Student: How does a nanobody grip a patch of helices and loops where greasy side chains lie among charges of both signs? That is the problem posed by this ArnR1-like winged helix-turn-helix domain-containing protein from an unclassified Methanosphaera.

The target is: MVMDITKSILRSLLVNQEVGTIISSKKFNKLQIWKEEVTPYLEKLQNMGYIDSYRKSMGIKFKILKPISLNTISNL

The starting nanobody, numbered sequentially, is: QVQLQESGGGVVGPGGSLRLACAFSGRVSLIKYVAWFRQTPGEERDFVAAIRYRTGSASYGDFVEGRFTITRDNAKNTVNLQMNFLKPEDTADYYCAAILRISPPTRAGYWGQGTQVTVSS

Predicted structure:
Amino acid sequence: MVMDITKSILRSLLVNQEVGTIISSKKFNKLQIWKEEVTPYLEKLQNMGYIDSYRKSMGIKFKILKPISLNTISNL
Amino acid sequence: QVQLQESGGGVVGPGGSLRLACAFSGRVSLIKYVAWFRQTPGEERDFVAAIRYRTGSASYGDFVEGRFTITRDNAKNTVNLQMNFLKPEDTADYYCAAILRISPPTRAGYWGQGTQVTVSS
Repeated sequence: MVMDITKSILRSLLVNQEVGTIISSKKFNKLQIWKEEVTPYLEKLQNMGYIDSYRKSMGIKFKILKPISLNTISNL
Repeated sequence: QVQLQESGGGVVGPGGSLRLACAFSGRVSLIKYVAWFRQTPGEERDFVAAIRYRTGSASYGDFVEGRFTITRDNAKNTVNLQMNFLKPEDTADYYCAAILRISPPTRAGYWGQGTQVTVSS
């Protein structure tokens, strides 16, 4: 079985998050070594309305707007 | 192409320690990131830890809570996961995986076959 490593990381971080949860730059910083890999997927999620990303004084945050399922990540 | 082989799994009591190793062969100069994941039956693989192969910069999943340390050994072409203060909920199959620096990047990773860790009283 071949799995997309970047999607596997995103599943671990985004699936099971309640709508309205804000994921801060500290949690995003745990993705720092994957940032160039995850950014295109985060942009897709934002374009599809699943997240809203924004800057704050302490860095980048994003808010969960719609439930993210395993199928959501698989279809990216 | 890169081949990955995990080792070091086993059975320990709560609070115990294990050291997992992921050995690489093939075109190891292409390795960009190495990661550990774990999986329990019926669930998707969970992110445990990752290391940028060239710099040694590491990151960890939230549940690790400072108990695990990922390191590399360039002389042996291995990446190790030191697991301390093990809990029964750490029981899982542990997989290493590699992302290679290739263009265009593949989304399929190179995976090992897994090594079982069991934490029981």

Tutor: Every structure and outcome here is computed, and no affinity is measured. Each candidate is compared with the working design, the best so far. The starting nanobody has no reliably modelled position on the target.

Student: After K32H+Y33L in the binder's CDR1, how well does it bind?

Tutor: Probably about as well as before. A charge and a phenol ring are removed, but neither version docks convincingly, so contacts tell us nothing. We keep the start.

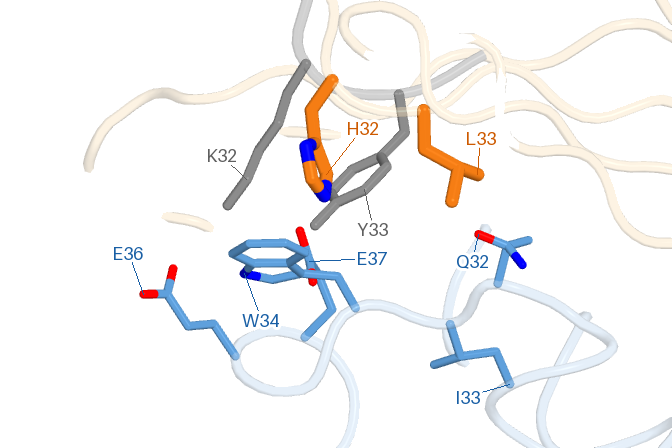
K32H+Y33L near target Ile33, Trp34, Glu36 and Glu37, with old side chains gray, new ones orange and target residues blue. Each close-up shows one of several predicted models, with close polar atoms joined by dashes; the text follows the consensus of the predictions, so the two can differ.

Student: Does A98E+R107K in CDR3 improve binding?

Tutor: No, predicted binding is worse. An acid replaces a small methyl group and one base replaces another, but without a trustworthy pose the cause is unclear.

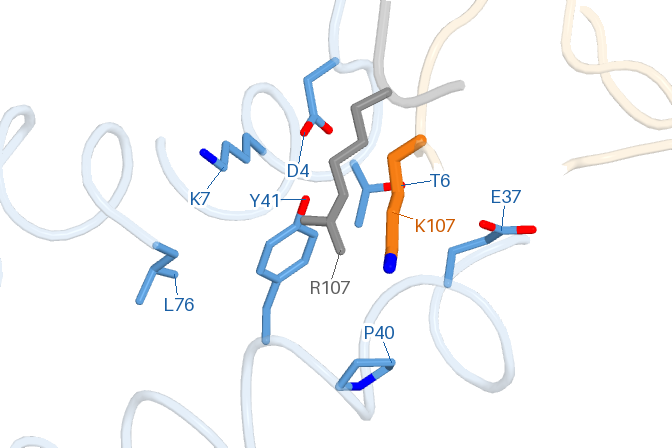
R107K near target Asp4, Glu37 and Tyr41.

Student: How does R107T+G109M, also in CDR3, fare?

Tutor: Worse, in the prediction. The loop loses a positive charge and a flexible glycine, and there is still no settled interface to explain the result.

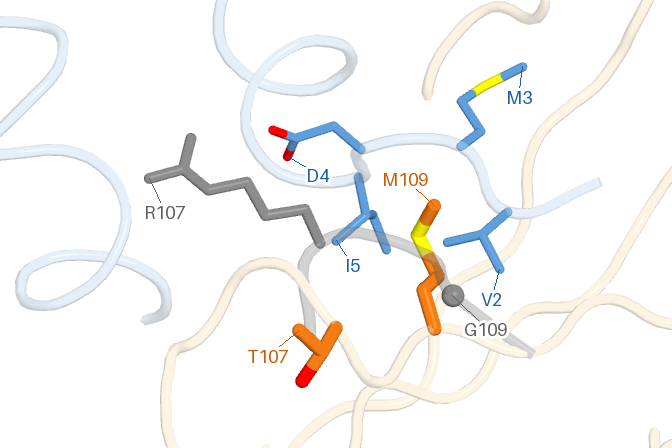
R107T+G109M near target Met3, Asp4 and Ile5, with the old binder laid onto the new pose.

Student: Would it bind better or worse after I99L+G109N in that loop?

Tutor: Better, by prediction, and a credible pose appears. Binder Leu99 rests against target Glu37. Binder Asn109 lies against target Asp4 and Ile5 and hydrogen-bonds to the Ile5 backbone, something glycine has no side chain to do. Either substitution could be responsible, and both enter the working design.

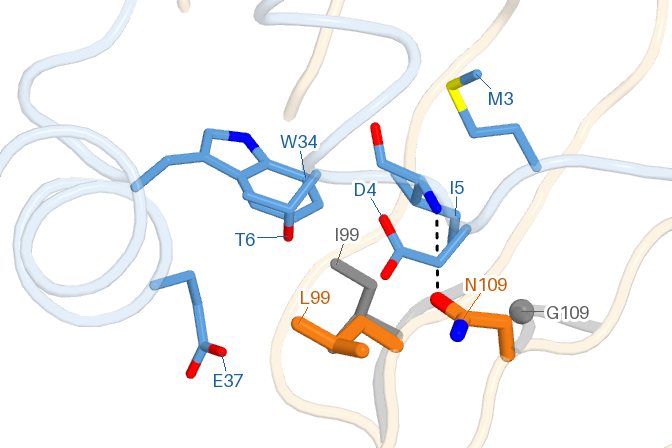
I99L+G109N near target Asp4, Ile5 and Glu37.

Student: Evaluate Y33D+I51M, in CDR1 and CDR2.

Tutor: A worse binder is predicted, and the pose becomes uncertain. Binder Tyr33 lies against target Ile33, Trp34 and Glu37, while binder Ile51 has no consistent contact. A short acid plausibly suits that greasy, partly acidic patch poorly.

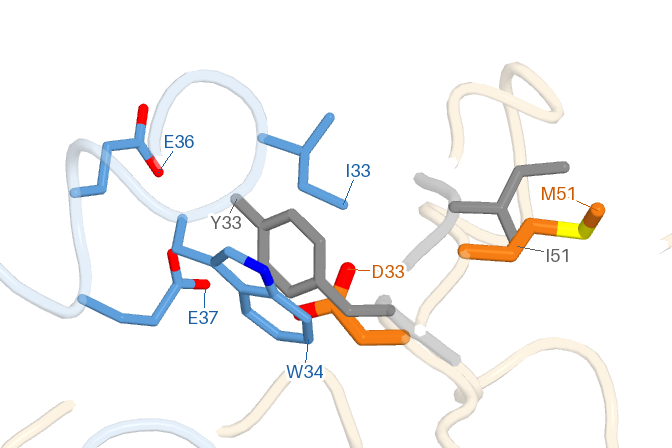
Y33D+I51M near target Ile33, Trp34 and Glu37.

Student: How well does it bind after A58Y+N109M?

Tutor: Probably less well, with no dependable pose. In CDR2, Ala58 only grazes target Ile33. Methionine cannot reproduce the side-chain hydrogen bond from binder Asn109 to target Ile5, although the bulky new tyrosine may also matter.

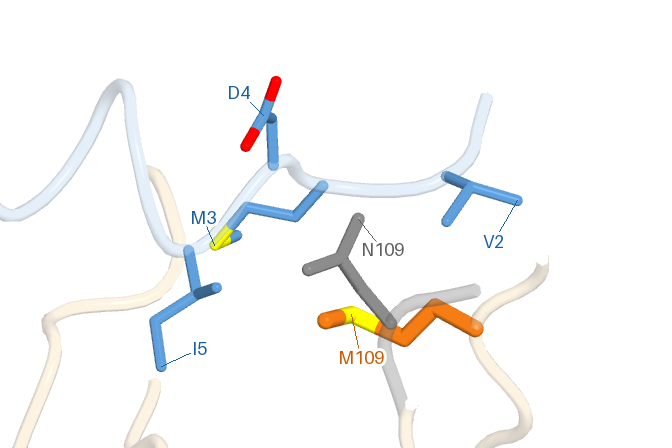
N109M near target Met3, Asp4 and Ile5.

Student: Does Y33P+N109G make it bind better?

Tutor: No, predicted binding falls sharply and the docking is unresolved. The binder gives up both the ring against target Ile33 and Trp34 and the amide at target Ile5. Proline may also distort CDR1.

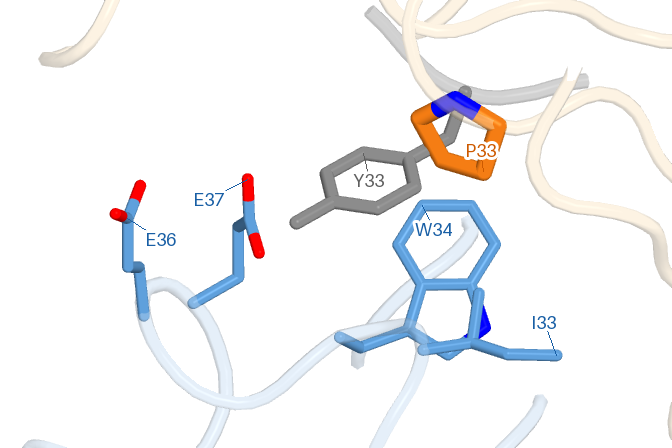
Y33P near target Ile33, Trp34 and Glu37.

Student: How does R52S+T55K in CDR2 compare?

Tutor: It fares better in the model, so both substitutions are carried forward. Binder Arg52 hydrogen-bonds to the backbone of target Ile33, whereas serine just brushes that residue. Neither threonine nor lysine at 55 makes steady contact, and binder Lys32 loses its contact with target Glu36. The contacts do not explain the gain.

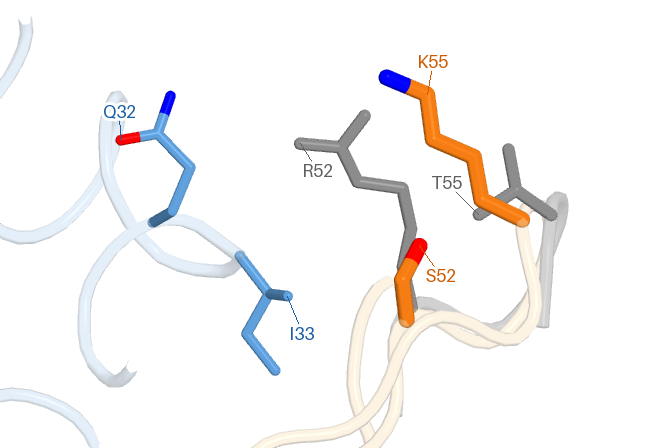
R52S+T55K near target Gln32 and Ile33.

Student: Better or worse after S59Y+A97Y?

Tutor: Much worse, the prediction says, with no convincing pose. In CDR2, Ser59 touches target Lys30 and hydrogen-bonds to its backbone. At the base of CDR3, Ala97 sits against target Ile5. Both are small residues close to the target, so large rings may not fit.

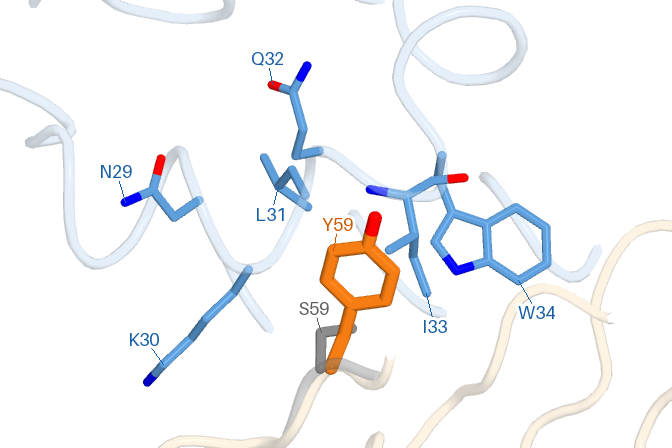
S59Y near target Lys30, Leu31 and Ile33, with the variant laid onto the earlier design's pose.

Student: Evaluate A35P+N109G.

Tutor: A far worse binder is expected, and its placement is unclear. Ala35 in CDR1 has no stable target contact, but proline could disrupt its strand. Binder Asn109 again loses its hold on target Asp4 and Ile5. Every candidate removing that asparagine has suffered, though always with a second substitution.

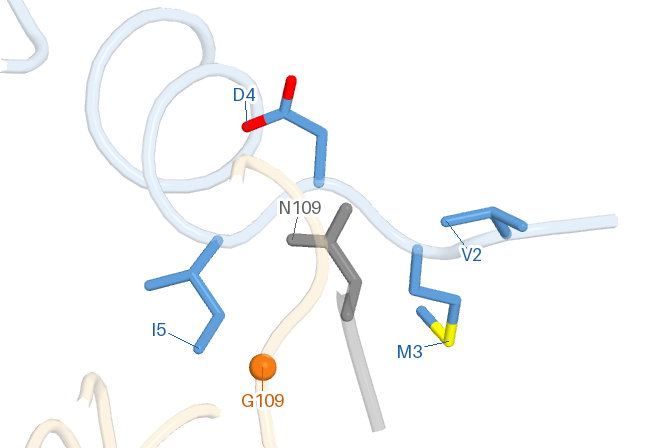
N109G near target Asp4 and Ile5.

Student: After Y33P+Y110F, how well does it bind?

Tutor: Probably far less well, and the model cannot place it reliably. Binder Tyr33 now hydrogen-bonds to the backbone of target Ile33 as well as lying against Ile33, Trp34 and Glu37. Tyr110 in CDR3 merely skims target Ile5 and loses only a hydroxyl, so proline is the likelier cause.

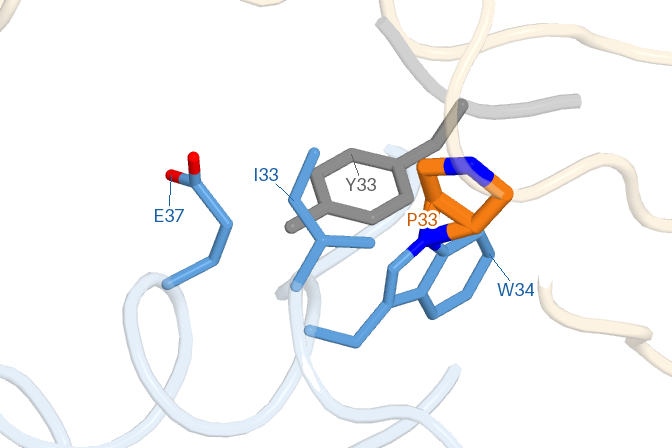
Y33P near target Ile33, Trp34 and Glu37.

Student: Does A50Y+S57E in CDR2 improve binding?

Tutor: No, it is predicted to bind worse. Binder Ala50 contacts target Trp34, while the larger tyrosine meets Ile33 instead. Binder position 57 trades a glancing touch on target Ile33 for one on Lys30, without forming a salt bridge. The added bulk may spoil the fit.

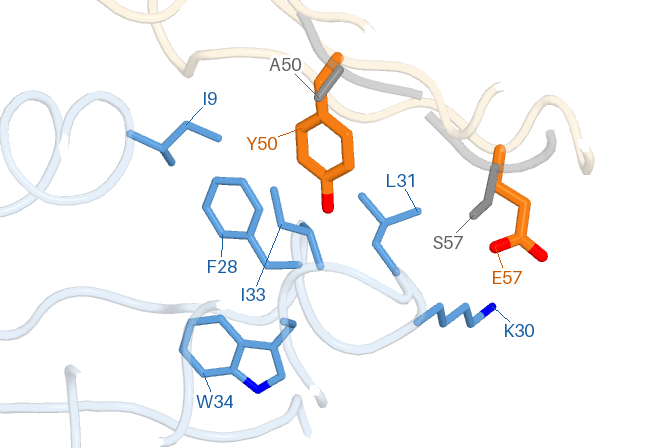
A50Y+S57E near target Lys30, Ile33 and Trp34.

Student: How does Y53W+Y110R fare against the working design?

Tutor: Better, as computed, and both substitutions stay. Neither ring at CDR2 position 53 holds a target contact, and arginine at 110 skims target Ile5 just as tyrosine does. Elsewhere, binder Ser52 gains a hydrogen bond to target Gln32, binder Arg107 loses its salt bridge with target Glu37, and binder Tyr33 now reaches target Ile5, Thr6 and Ile9. The benefit seems indirect, perhaps through how the nanobody sits.

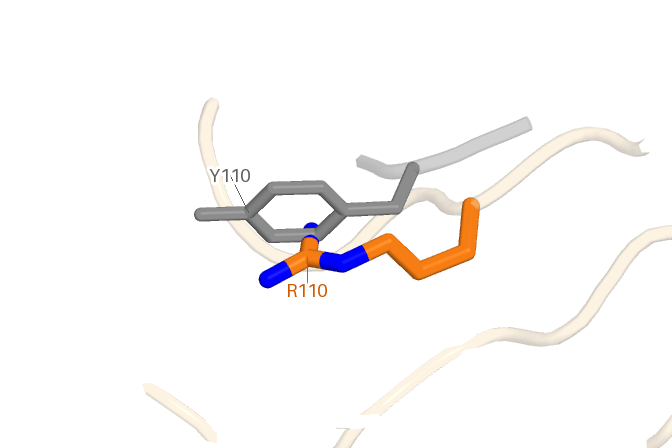
Y110R, with no target residue close enough to be drawn.

Student: Would it bind better or worse after R101K+R110Y in CDR3?

Tutor: Worse, apparently, in the model. Binder Lys101 forms a salt bridge with target Glu36, where arginine has no steady partner, and position 110 still grazes target Ile5. But the pose shifts: binder Tyr33 leaves target Ile5 and Thr6 for Trp34, Glu37 and the Ile33 backbone. That move may cost more than the salt bridge provides.

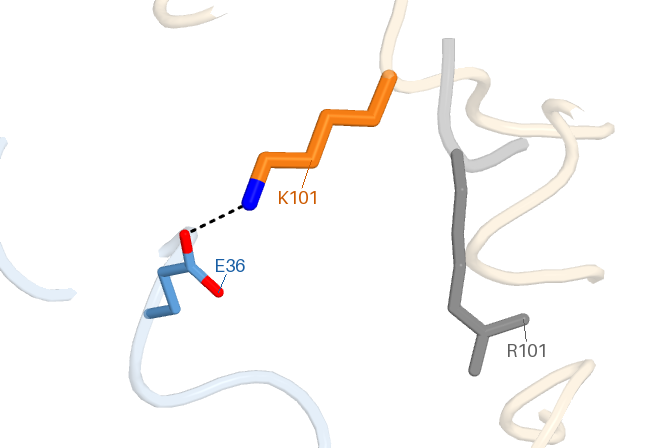
R101K near target Glu36.

Student: Evaluate R101K+A108E, in the same loop.

Tutor: A much worse binder is predicted. Neither position makes lasting target contact before or after. Binder Arg107 even regains its salt bridge with target Glu37, and framework Trp111 reaches target Val2, so the contacts leave the drop unexplained.

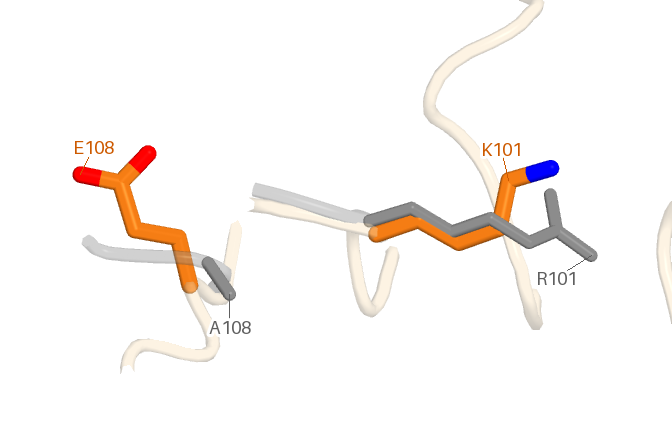
R101K+A108E, with the old binder laid onto the new pose and no target residue close enough to be drawn.

Student: How well does it bind after S52E+S59R in CDR2?

Tutor: Probably far less well, with no credible pose. Both binder serines lie against target Leu31. Ser52 hydrogen-bonds to target Gln32, while Ser59 touches target Lys27 and bonds to its backbone. Long charged side chains may crowd the leucine, and arginine could repel the lysine.

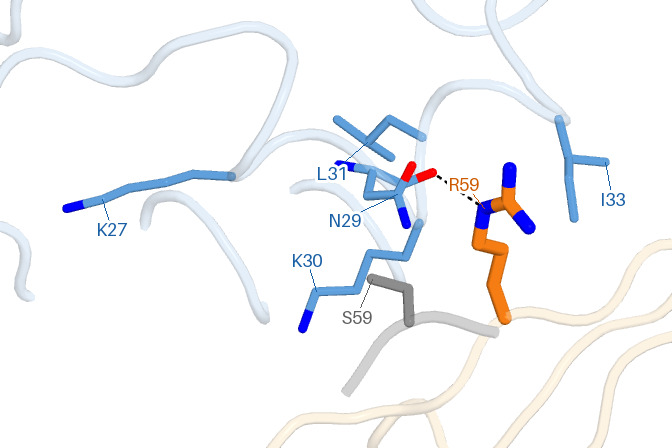
S59R near target Lys27, Lys30 and Leu31.

Student: Does K32E+Y33F in CDR1 make it bind better?

Tutor: No, predicted binding drops steeply. Binder Lys32 forms salt bridges with target Glu36 and Glu37, whereas glutamate, sharing their charge, makes no steady contact. Phenylalanine still meets target Ile5 and Ile9 and swaps Ile33 for Trp34, but loses tyrosine's hydrogen bonds to Thr6. Binder Ser59 also lets go of target Lys27. Binder Arg101 and Arg107 pick up the two glutamates, apparently without making up for these losses.

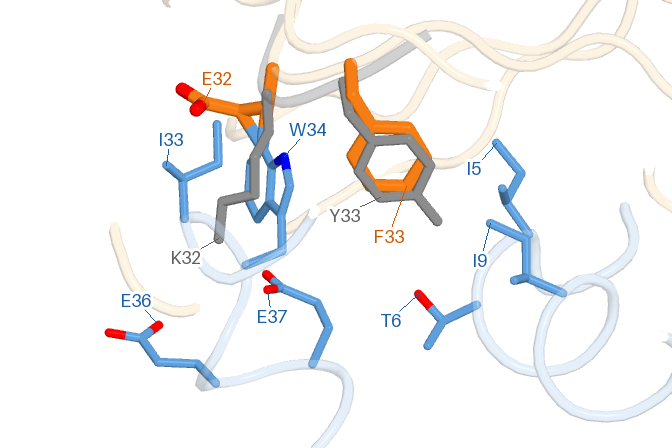
K32E+Y33F near target Ile5, Thr6, Ile9, Glu36 and Glu37.

Student: How does Y33E+S52N fare?

Tutor: Far worse in the prediction, with the docking unresolved. Glutamate puts a charge where binder Tyr33 lies among target Ile5, Ile9 and Ile33 and bonds to Thr6. Asparagine may also fit less well than binder Ser52 beside target Leu31 and Gln32.

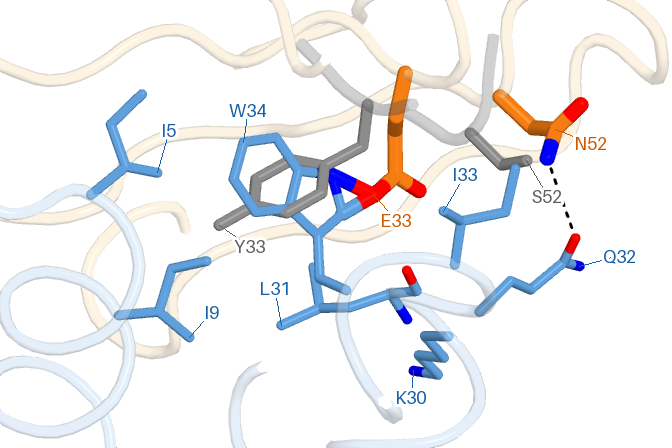
Y33E+S52N near target Ile5, Ile9, Leu31 and Gln32.

Student: Which design comes out best overall?

Tutor: The one carrying R52S+Y53W+T55K+I99L+G109N+Y110R. It is predicted to bind far better than the start, with moderate confidence in its interface.

Its sequence is: QVQLQESGGGVVGPGGSLRLACAFSGRVSLIKYVAWFRQTPGEERDFVAAISWRKGSASYGDFVEGRFTITRDNAKNTVNLQMNFLKPEDTADYYCAALLRISPPTRANRWGQGTQVTVSS

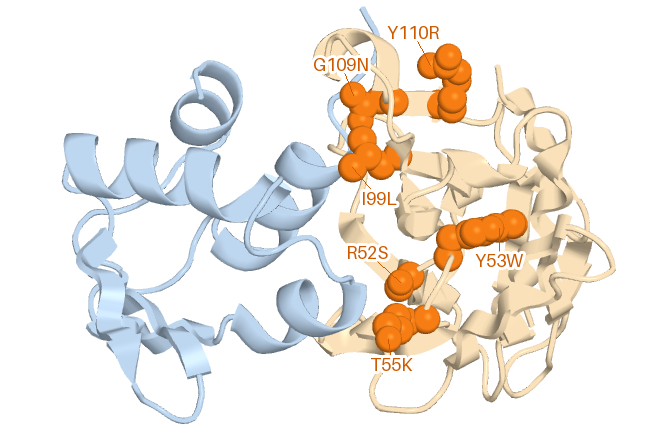
The whole final complex, with the target pale blue, the binder pale orange and side chains that differ from the start as orange spheres.

Student: So what does this target want from a binder?

Tutor: The predictions favor covering its first helix with nonpolar surface edged by hydrogen bonds. Binder Tyr33 supplies a ring for target Ile5 and Ile9 and a hydroxyl for Thr6. Binder Asn109 offers an amide to the Ile5 backbone, with little Ala97 alongside. The framework contributes too: Phe37, Phe47 and Trp111 together cover target Met3, Ile5 and Ile9.

Around target Leu31, they favor small residues at binder positions 50, 52 and 59, with the serines bonding to target Gln32 and the Lys27 backbone. Complementary charges surround these contacts: binder Lys32 pairs with target Glu36 and Glu37, binder Glu44 with target Arg11, and binder Asp62 with target Lys27. Binder Leu99 also rests on target Glu37. Trp53, Lys55 and Arg110 belong to the favored binder, though their contacts do not show why.

Since substitutions come in pairs, individual blame remains an inference. The predictions argue against acids at binder positions 32 and 33, proline in CDR1, bulk at 50, 52, 59 or 97, and removing Asn109. They also discourage chasing an extra salt bridge at the expense of the binder's hold on the target's first helix.